# Substitutions in a nanobody against a HypC/HybG/HupF chaperone

The target is a HypC/HybG/HupF family hydrogenase formation chaperone.

Target sequence: MCLAYPGKVVKIDGNDGEVDFGGFTKKVNLMLMPEIKIGDYVLVHAGFAISKTTEEDAIETLTALKEIRDAFYEERREIHKEGV

Starting nanobody, numbered sequentially rather than by an antibody scheme: EVQLVESGGGVVQPGGSLRLSCAASGFISNSLLLYWYRQAAGIERELIAAITLDGIAGYVDSVKGRFTISRDNSENTMYLQMNSLRAEDTGLYYCARDRYDSGDPFTFSPDLLSWGQGTLVTVSS

Backbone model:
């Protein structure tokens, strides 16, 4: 998946950051975003923060991604039921 | 499979400049990130610069202000302009591209990049 995933910056140490993706935290490279601050929302791709976003847009994106995953999961459940 | 070929390396005195090129055999417009790495003798490759599809560039502290990464998506080429070169900049310089279909969006893994063969830069007095 080539989608950038939104998260909140919770720790910064030089070019190293930690980003909270709504229940888990990952180490993320911040070199592309040198003016990022703790509390900012970023889009992450391949372990790099590649753009800044707002909390509102991040929540909207996370909601859309969750809806896509939930719909895919429900379709897989229907396939299992039909194959019983 | 897109192949990457670096060029422009050479021998230069401290304070000098070089311009490296990275030519791709296919489109780079589908790579959100392109990278320059370097490798000094006996050391692992180190990331020195990255650039997004939209041209936002980032640098490690040791090259910031001296090096400029750029990309020309229409010519499938990336560049590294290196100014004010120092002895510690000596090494093999690699370009790399983000593999379009790599799996984990959260985790960086150098093993999932596509790499060139490298071009040698020697800074000597």
């Amino acid at each position: 998946m080539c989608l950038a995933y939104p998260g909140k910056v919770v720790k910064i140490d030089g070019n190293d950051g930690e980003v909270d993706f709504g229940g888990f935290t990952k180490k993320v490279n911040l070199m592309l975003m040198p003016e990022i601050k703790i509390g900012d929302y970023v889009l992450v791709h391949a372990g790099f923060a590649i753009s800044k976003t707002t909390e509102e847009d991040a929540i909207e994106t996370l909601t859309a991604l969750k809806e896509i995953r939930d719909a895919f999961y429900e379709e897989r459940r229907e396939i299992h039921k039909e194959g019983v | 499979e897109v192949q990457l070929v670096e060029s422009g390396g050479g021998v230069v005195q401290p304070g000098g400049s070089l311009r490296l090129s990275c030519a791709a055999s296919g489109f780079i417009s589908n790579s959100l990130l392109l990278y320059w790495y370097r490798q000094a003798a006996g050391i692992e490759r180190e990331l020195i610069a990255a650039i997004t599809l939209d041209g936002i560039a980032g640098y490690v502290d040791s090259v910031k202000g001296r090096f400029t990464i750029s990309r020309d998506n229409s010519e499938n080429t990336m560049y590294l302009q290196m100014n004010s070169l120092r002895a510690e900049d000596t090494g093999l310089y690699y370009c790399a591209r983000d593999r379009y279909d790599s799996g984990d969006p959260f985790t960086f893994s150098p093993d999932l990049l596509s790499w060139g063969q490298g071009t040698l830069v020697t800074v000597s007095s």

All structures and binding changes here come from computational predictions, not from measurements.

## Y35M+G58S+D98R+F108T

In the starting design, our first reference, binder Y35 and F108 rest against target F48. Binder D98 hydrogen-bonds to target H45, and G58 grazes target M31 and L32.

With these substitutions, predicted binding drops. No reliable pose emerges, so the cause is uncertain, but removing both rings from target F48 and reversing the charge beside H45 are plausible contributors.

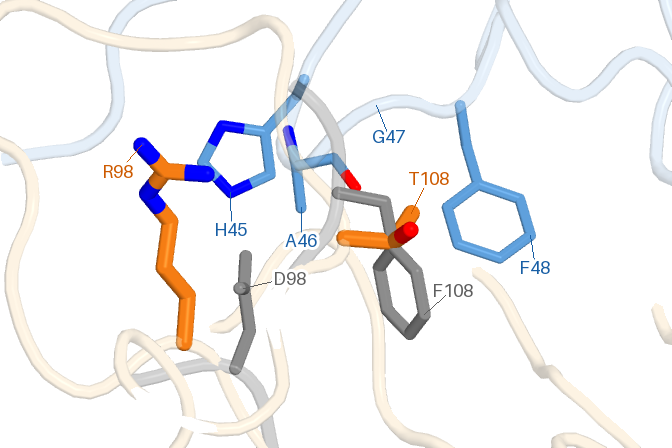
Binder F108T and D98R near target H45, A46, G47 and F48, with old side chains gray, new ones orange and target residues blue. Throughout, dashed lines are the polar contacts of just the one model drawn; a bond that most other predictions lack is treated as absent in the text.

## G58M+Y100F+P105L+F106I

In CDR3, the P105 backbone hydrogen-bonds to the backbone of target A46 and G47, while F106 sits against target Y5, F21, F24 and K26. Binder G58 is peripheral, and Y100 has no consistent contact.

The modelled interaction loses a great deal of strength against the reference, and the binder cannot be placed with confidence. Replacing proline may loosen the loop that presents residue 106, though its effect is not isolated.

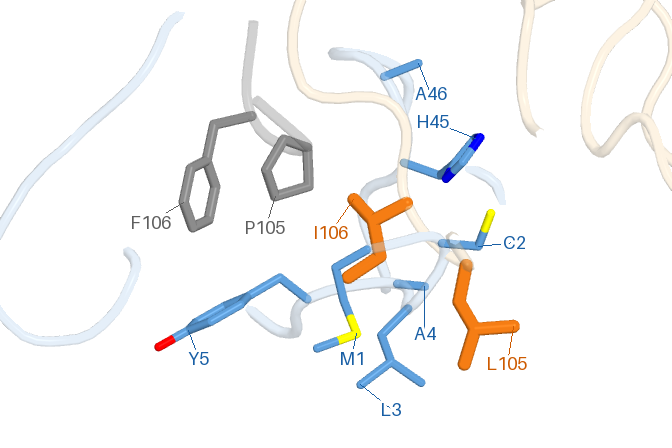
Binder F106I and P105L, overlaid on the earlier pose, with target M1 through Y5, H45 and A46.

## L33V+T52W+I56F+G58F

Binder L33 contacts target H45, F48 and I50, and binder T52 contacts target L32 and I50. Binder I56 and G58 only brush the area around target L32.

The complex is predicted to form far less readily, with no dependable pose. Three new aromatic side chains could overcrowd CDR2, while the shorter valine may fall short of the surface that leucine reaches.

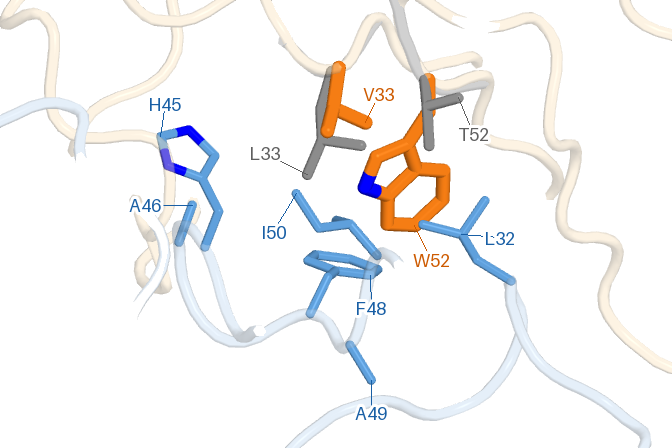
Binder T52W and L33V, overlaid on the earlier pose, near target L32, H45, F48 and I50.

## L32I+L33W+D98S+F106E

Binder L32, L33 and D98 all meet target H45, and binder F106 occupies the aromatic patch of target Y5, F21 and F24.

The computed verdict is strongly unfavorable, and the binding geometry is unresolved. Glutamate would be costly to bury among rings, even with target K26 nearby, and tryptophan may not fit at 33. Neither can be blamed individually.

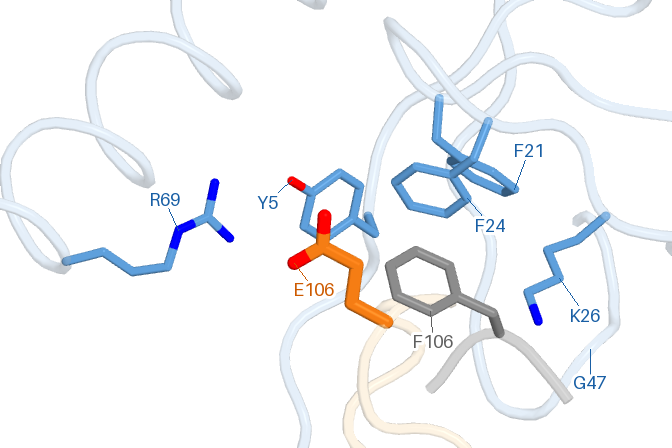
Binder F106E, overlaid on the earlier pose, with target Y5, F21, F24, K26, G47 and R69.

## T107I

Binder T107, in CDR3, makes only glancing contact with target K26, A46 and G47.

T107I is predicted to leave the binder neither tighter nor looser. Isoleucine still only skims target A46 and G47. Elsewhere, binder P105 picks up target Y5 while binder T52 loses target I50. The added hydrophobic surface apparently finds little to cover, and the starting design remains the reference.

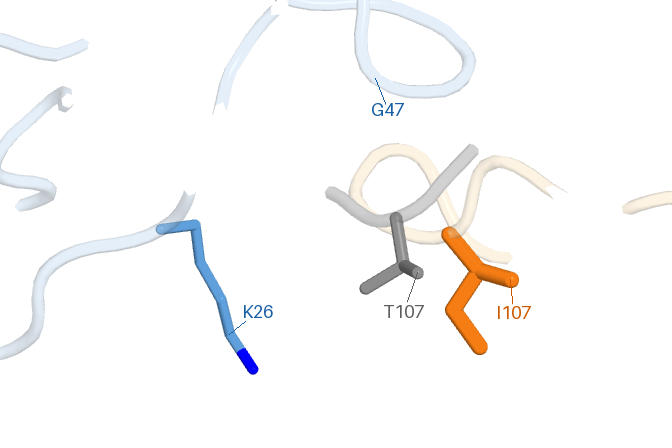
Binder T107I beside target K26 and G47.

## D98E

Binder D98, near the start of CDR3, hydrogen-bonds to target H45. Glutamate keeps the charge and adds a methylene.

With D98E, binding to the target rises in the model. E98 retains the hydrogen bond and also lies against the histidine, so the extra reach probably improves the fit. This variant becomes the reference.

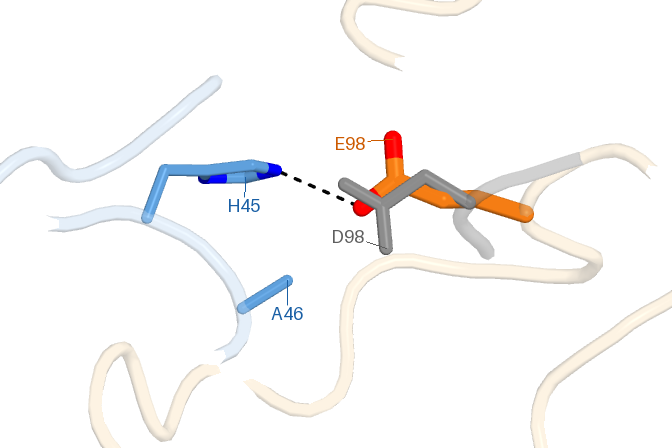
Binder D98E beside target H45 and A46.

## F106Y

Binder F106 nestles among target Y5, F21, F24 and K26. Tyrosine adds a hydroxyl to its ring.

The predicted interaction keeps the strength of the reference. Y106 has the same partners, suggesting that the hydroxyl is accommodated but adds little. The reference keeps F106.

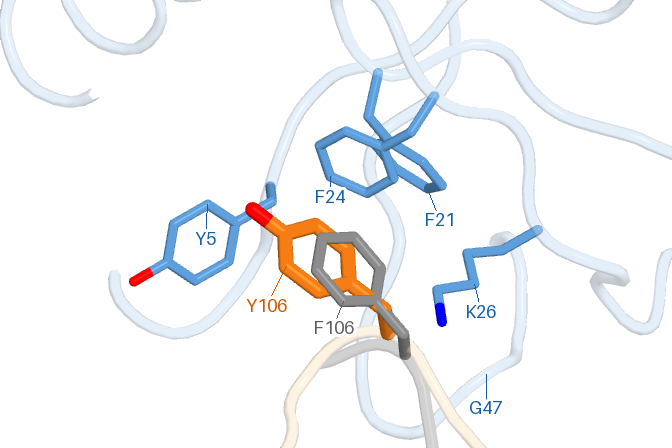
Binder F106Y with target Y5, F21, F24, K26 and G47.

## A50D

Binder A50, in CDR2, lightly touches target M31 and L32.

With aspartate here, the complex is expected to form much less readily, and no trustworthy pose is found. This lone substitution shows that a light contact can still be a sensitive position. The likely problem is a carboxylate losing its water beside hydrophobic side chains that offer nothing in return.

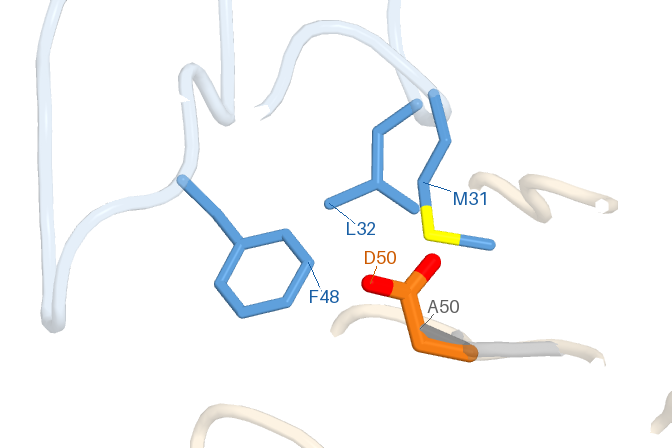
Binder A50D, overlaid on the earlier pose, near target M31, L32 and F48.

## L32I

In the current reference, the binder's own L32, in CDR1, contacts target C2, H45 and I50.

For L32I, the predicted verdict is favorable. Isoleucine keeps target C2 and H45 but loses I50, so the contacts alone do not explain the gain. Branching closer to the backbone may suit the local loop shape. L32I joins D98E in the reference.

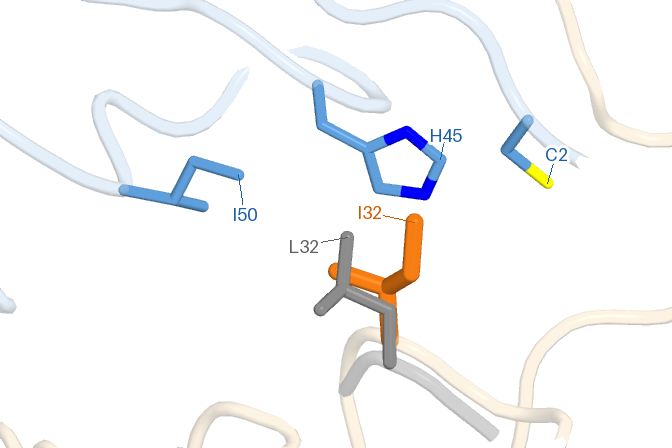
Binder L32I with target C2, H45 and I50.

## Y35N

Binder Y35, at the end of CDR1, leans on target F48.

Y35N is predicted to make a far looser binder than the reference, with no well-defined pose. Asparagine is short and polar, and probably cannot replace a broad ring against phenylalanine. Since nothing else changes, this is direct evidence that the model depends on Y35.

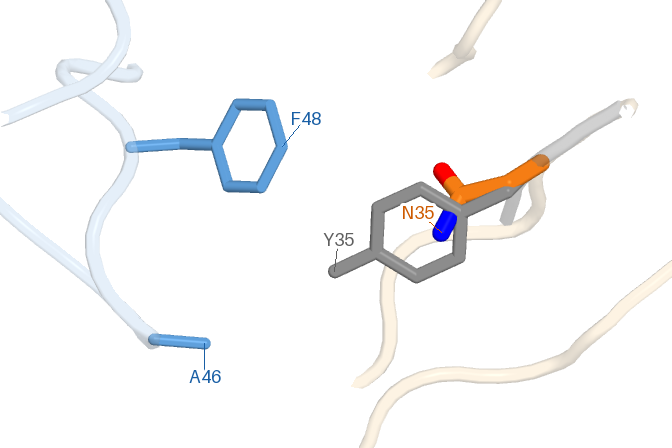
Binder Y35N, overlaid on the earlier pose, near target A46 and F48.

## L33Y+Y35V+I51Y+G58I

Binder L33 and Y35 both meet target F48, with L33 also reaching target H45 and I50. Binder I51 and G58 have only marginal contact around target L32.

With this set, modelled binding drops sharply, and the pose is uncertain. Losing the Y35 ring is a reasonable suspect given Y35N, although extra bulk at the other positions may contribute.

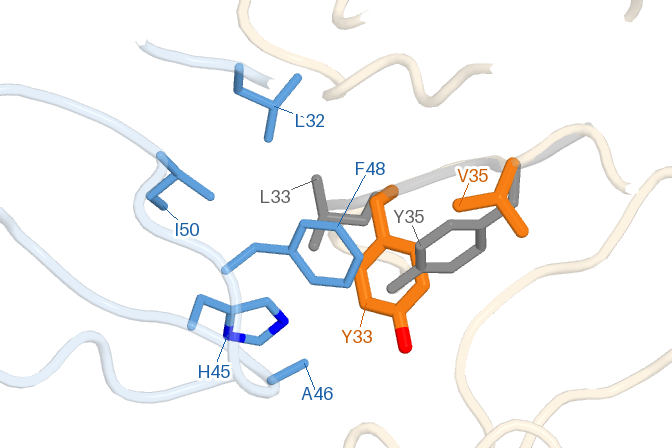
Binder L33Y and Y35V, overlaid on the earlier pose, with target L32, H45, A46, F48 and I50.

## I56T+E98N+F106Y+F108H

Binder I56 grazes target L32, and E98 hydrogen-bonds to and rests against target H45. Binder F106 covers the aromatic patch, while F108 contacts target F48.

The computed interaction gains strength over the reference. T56, Y106 and H108 keep their predecessors' contacts, whereas N98 gives up target H45 and merely brushes A46.

These contacts do not account for the improvement, but they show that the H45 hydrogen bond is dispensable in this combination. F106Y was neutral alone, which suggests a role for the other substitutions or their interplay. All four are carried into the new reference.

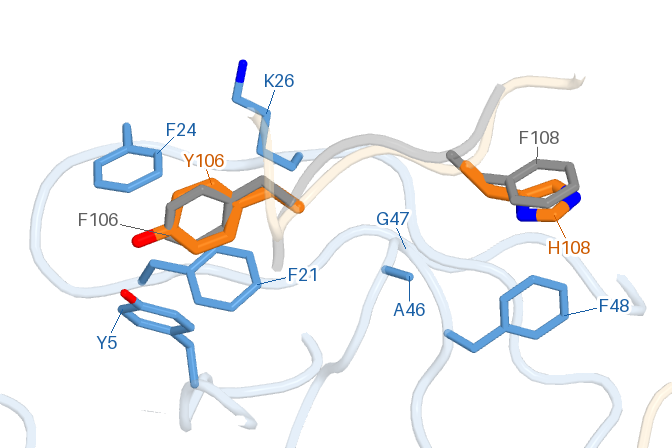
Binder F106Y and F108H with target Y5, F21, F24, K26 and F48.

## I32Y

Binder I32 now sits against target L3 and H45.

With tyrosine here, the complex is predicted to form about as readily. Y32 contacts target C2, H45 and I50, but binder L33 and T52 both lose I50. The larger ring seems to redistribute packing without adding to it, and the reference keeps I32.

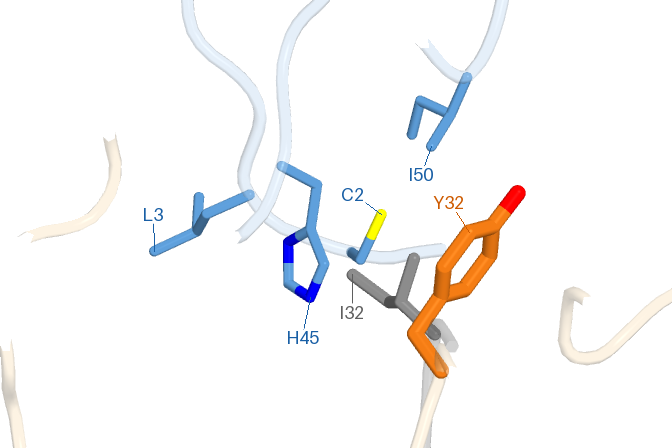
Binder I32Y with target C2, L3, H45 and I50.

## Y106L

Binder Y106 lies against target Y5, F21, F24 and K26.

The modelled verdict on Y106L is neutral. Leucine keeps those partners, adds target V44 and makes a backbone hydrogen bond to G47. Binder D104 gains a salt bridge to target K26, while binder P105 loses its Y5 contact and its G47 hydrogen bond. These shifts may cancel, and the patch apparently accepts a nonaromatic hydrophobic residue. The reference keeps Y106.

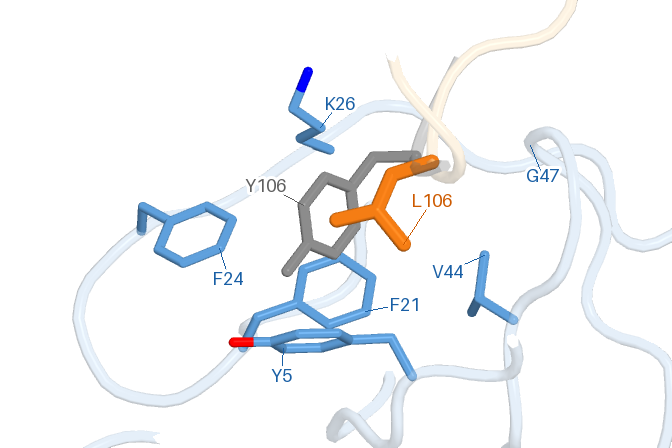
Binder Y106L with target Y5, F21, F24, K26, V44 and G47.

## I32T+A50F+Y59N+N98W

Binder I32 contacts target L3 and H45. The other positions touch only lightly: A50 at target M31, L32 and F48, Y59 at target N15 and M31, and N98 at target A46.

This combination is expected to make a much looser binder, and no convincing pose appears. Together with A50D, it hints that position 50 has little room for anything larger, but the other substitutions could also be responsible.

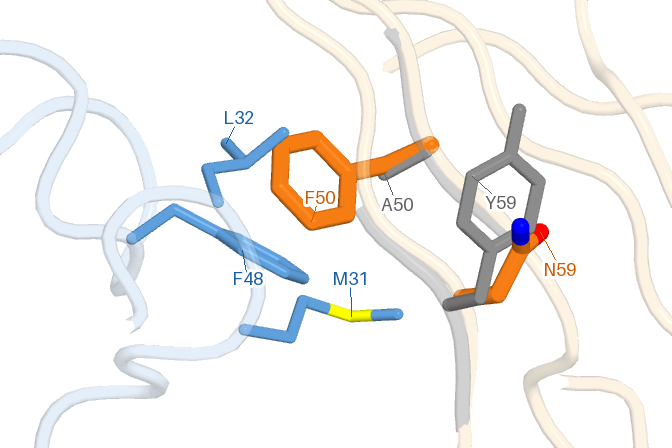
Binder A50F and Y59N, overlaid on the earlier pose, near target M31, L32 and F48.

## I32L+Y106F+H108F+S109N

This variant restores the starting residues at binder I32, Y106 and H108, which face target L3 and H45, the aromatic patch, and F48, respectively. Binder S109 has no persistent contact.

Predicted binding falls steeply, although the binder still has a defined pose. Binder L32 contacts target H45 and I50, F106 keeps the patch and adds a backbone hydrogen bond to target G47, and F108 stays on target F48. N109 remains unengaged.

The contacts leave such a large loss unexplained. Undoing the favorable L32I may contribute, but the effects at 108 and 109 cannot be separated from it.

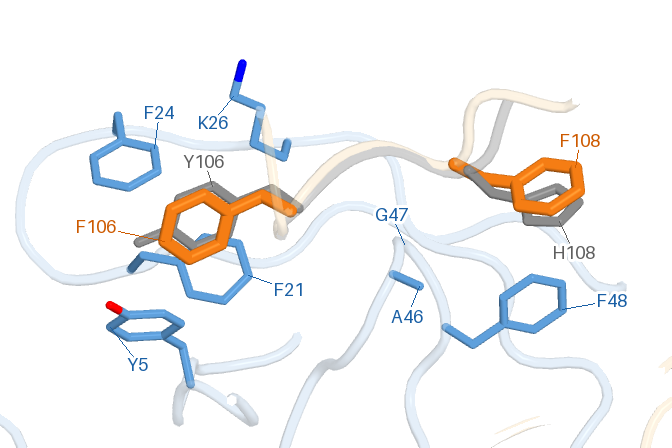
Binder Y106F and H108F with target Y5, F21, F24, K26, G47 and F48.

## What this target wants from a binder

The best design overall is L32I+I56T+D98N+F106Y+F108H relative to the start. It is predicted to bind far better than the starting nanobody, with moderate confidence in the modelled interface.

Final sequence: EVQLVESGGGVVQPGGSLRLSCAASGFISNSILLYWYRQAAGIERELIAAITLDGTAGYVDSVKGRFTISRDNSENTMYLQMNSLRAEDTGLYYCARNRYDSGDPYTHSPDLLSWGQGTLVTVSS

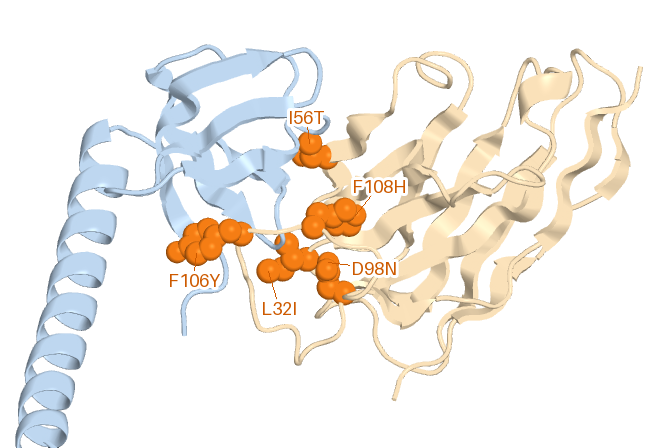
The final complex, with the target pale blue, the binder pale orange and side chains that differ from the start shown as orange spheres.

The predictions favor close, largely hydrophobic packing around target H45, F48 and I50. Binder L33 spans that surface, with I32 at H45, T52 at I50, and Y35, framework L47 and H108 around F48. Keep the ring at 35. At 32, isoleucine is preferred to leucine, and tyrosine does about as well as isoleucine.

In CDR3, the favored arrangement pairs the P105 backbone with target A46 and G47 and places residue 106 against target Y5, F21, F24 and K26. Phenylalanine, tyrosine and leucine all serve at 106. At 98, glutamate beats aspartate, yet an acid is not required: the best design has asparagine, supported only in combination with T56, Y106 and H108.

The predictions argue most directly against aspartate at 50, beside target M31 and L32, and a small polar residue such as asparagine at 35. More tentatively, because the evidence comes from combined substitutions, they favor keeping L33 and P105, leaving 106 uncharged and avoiding extra bulk in CDR2.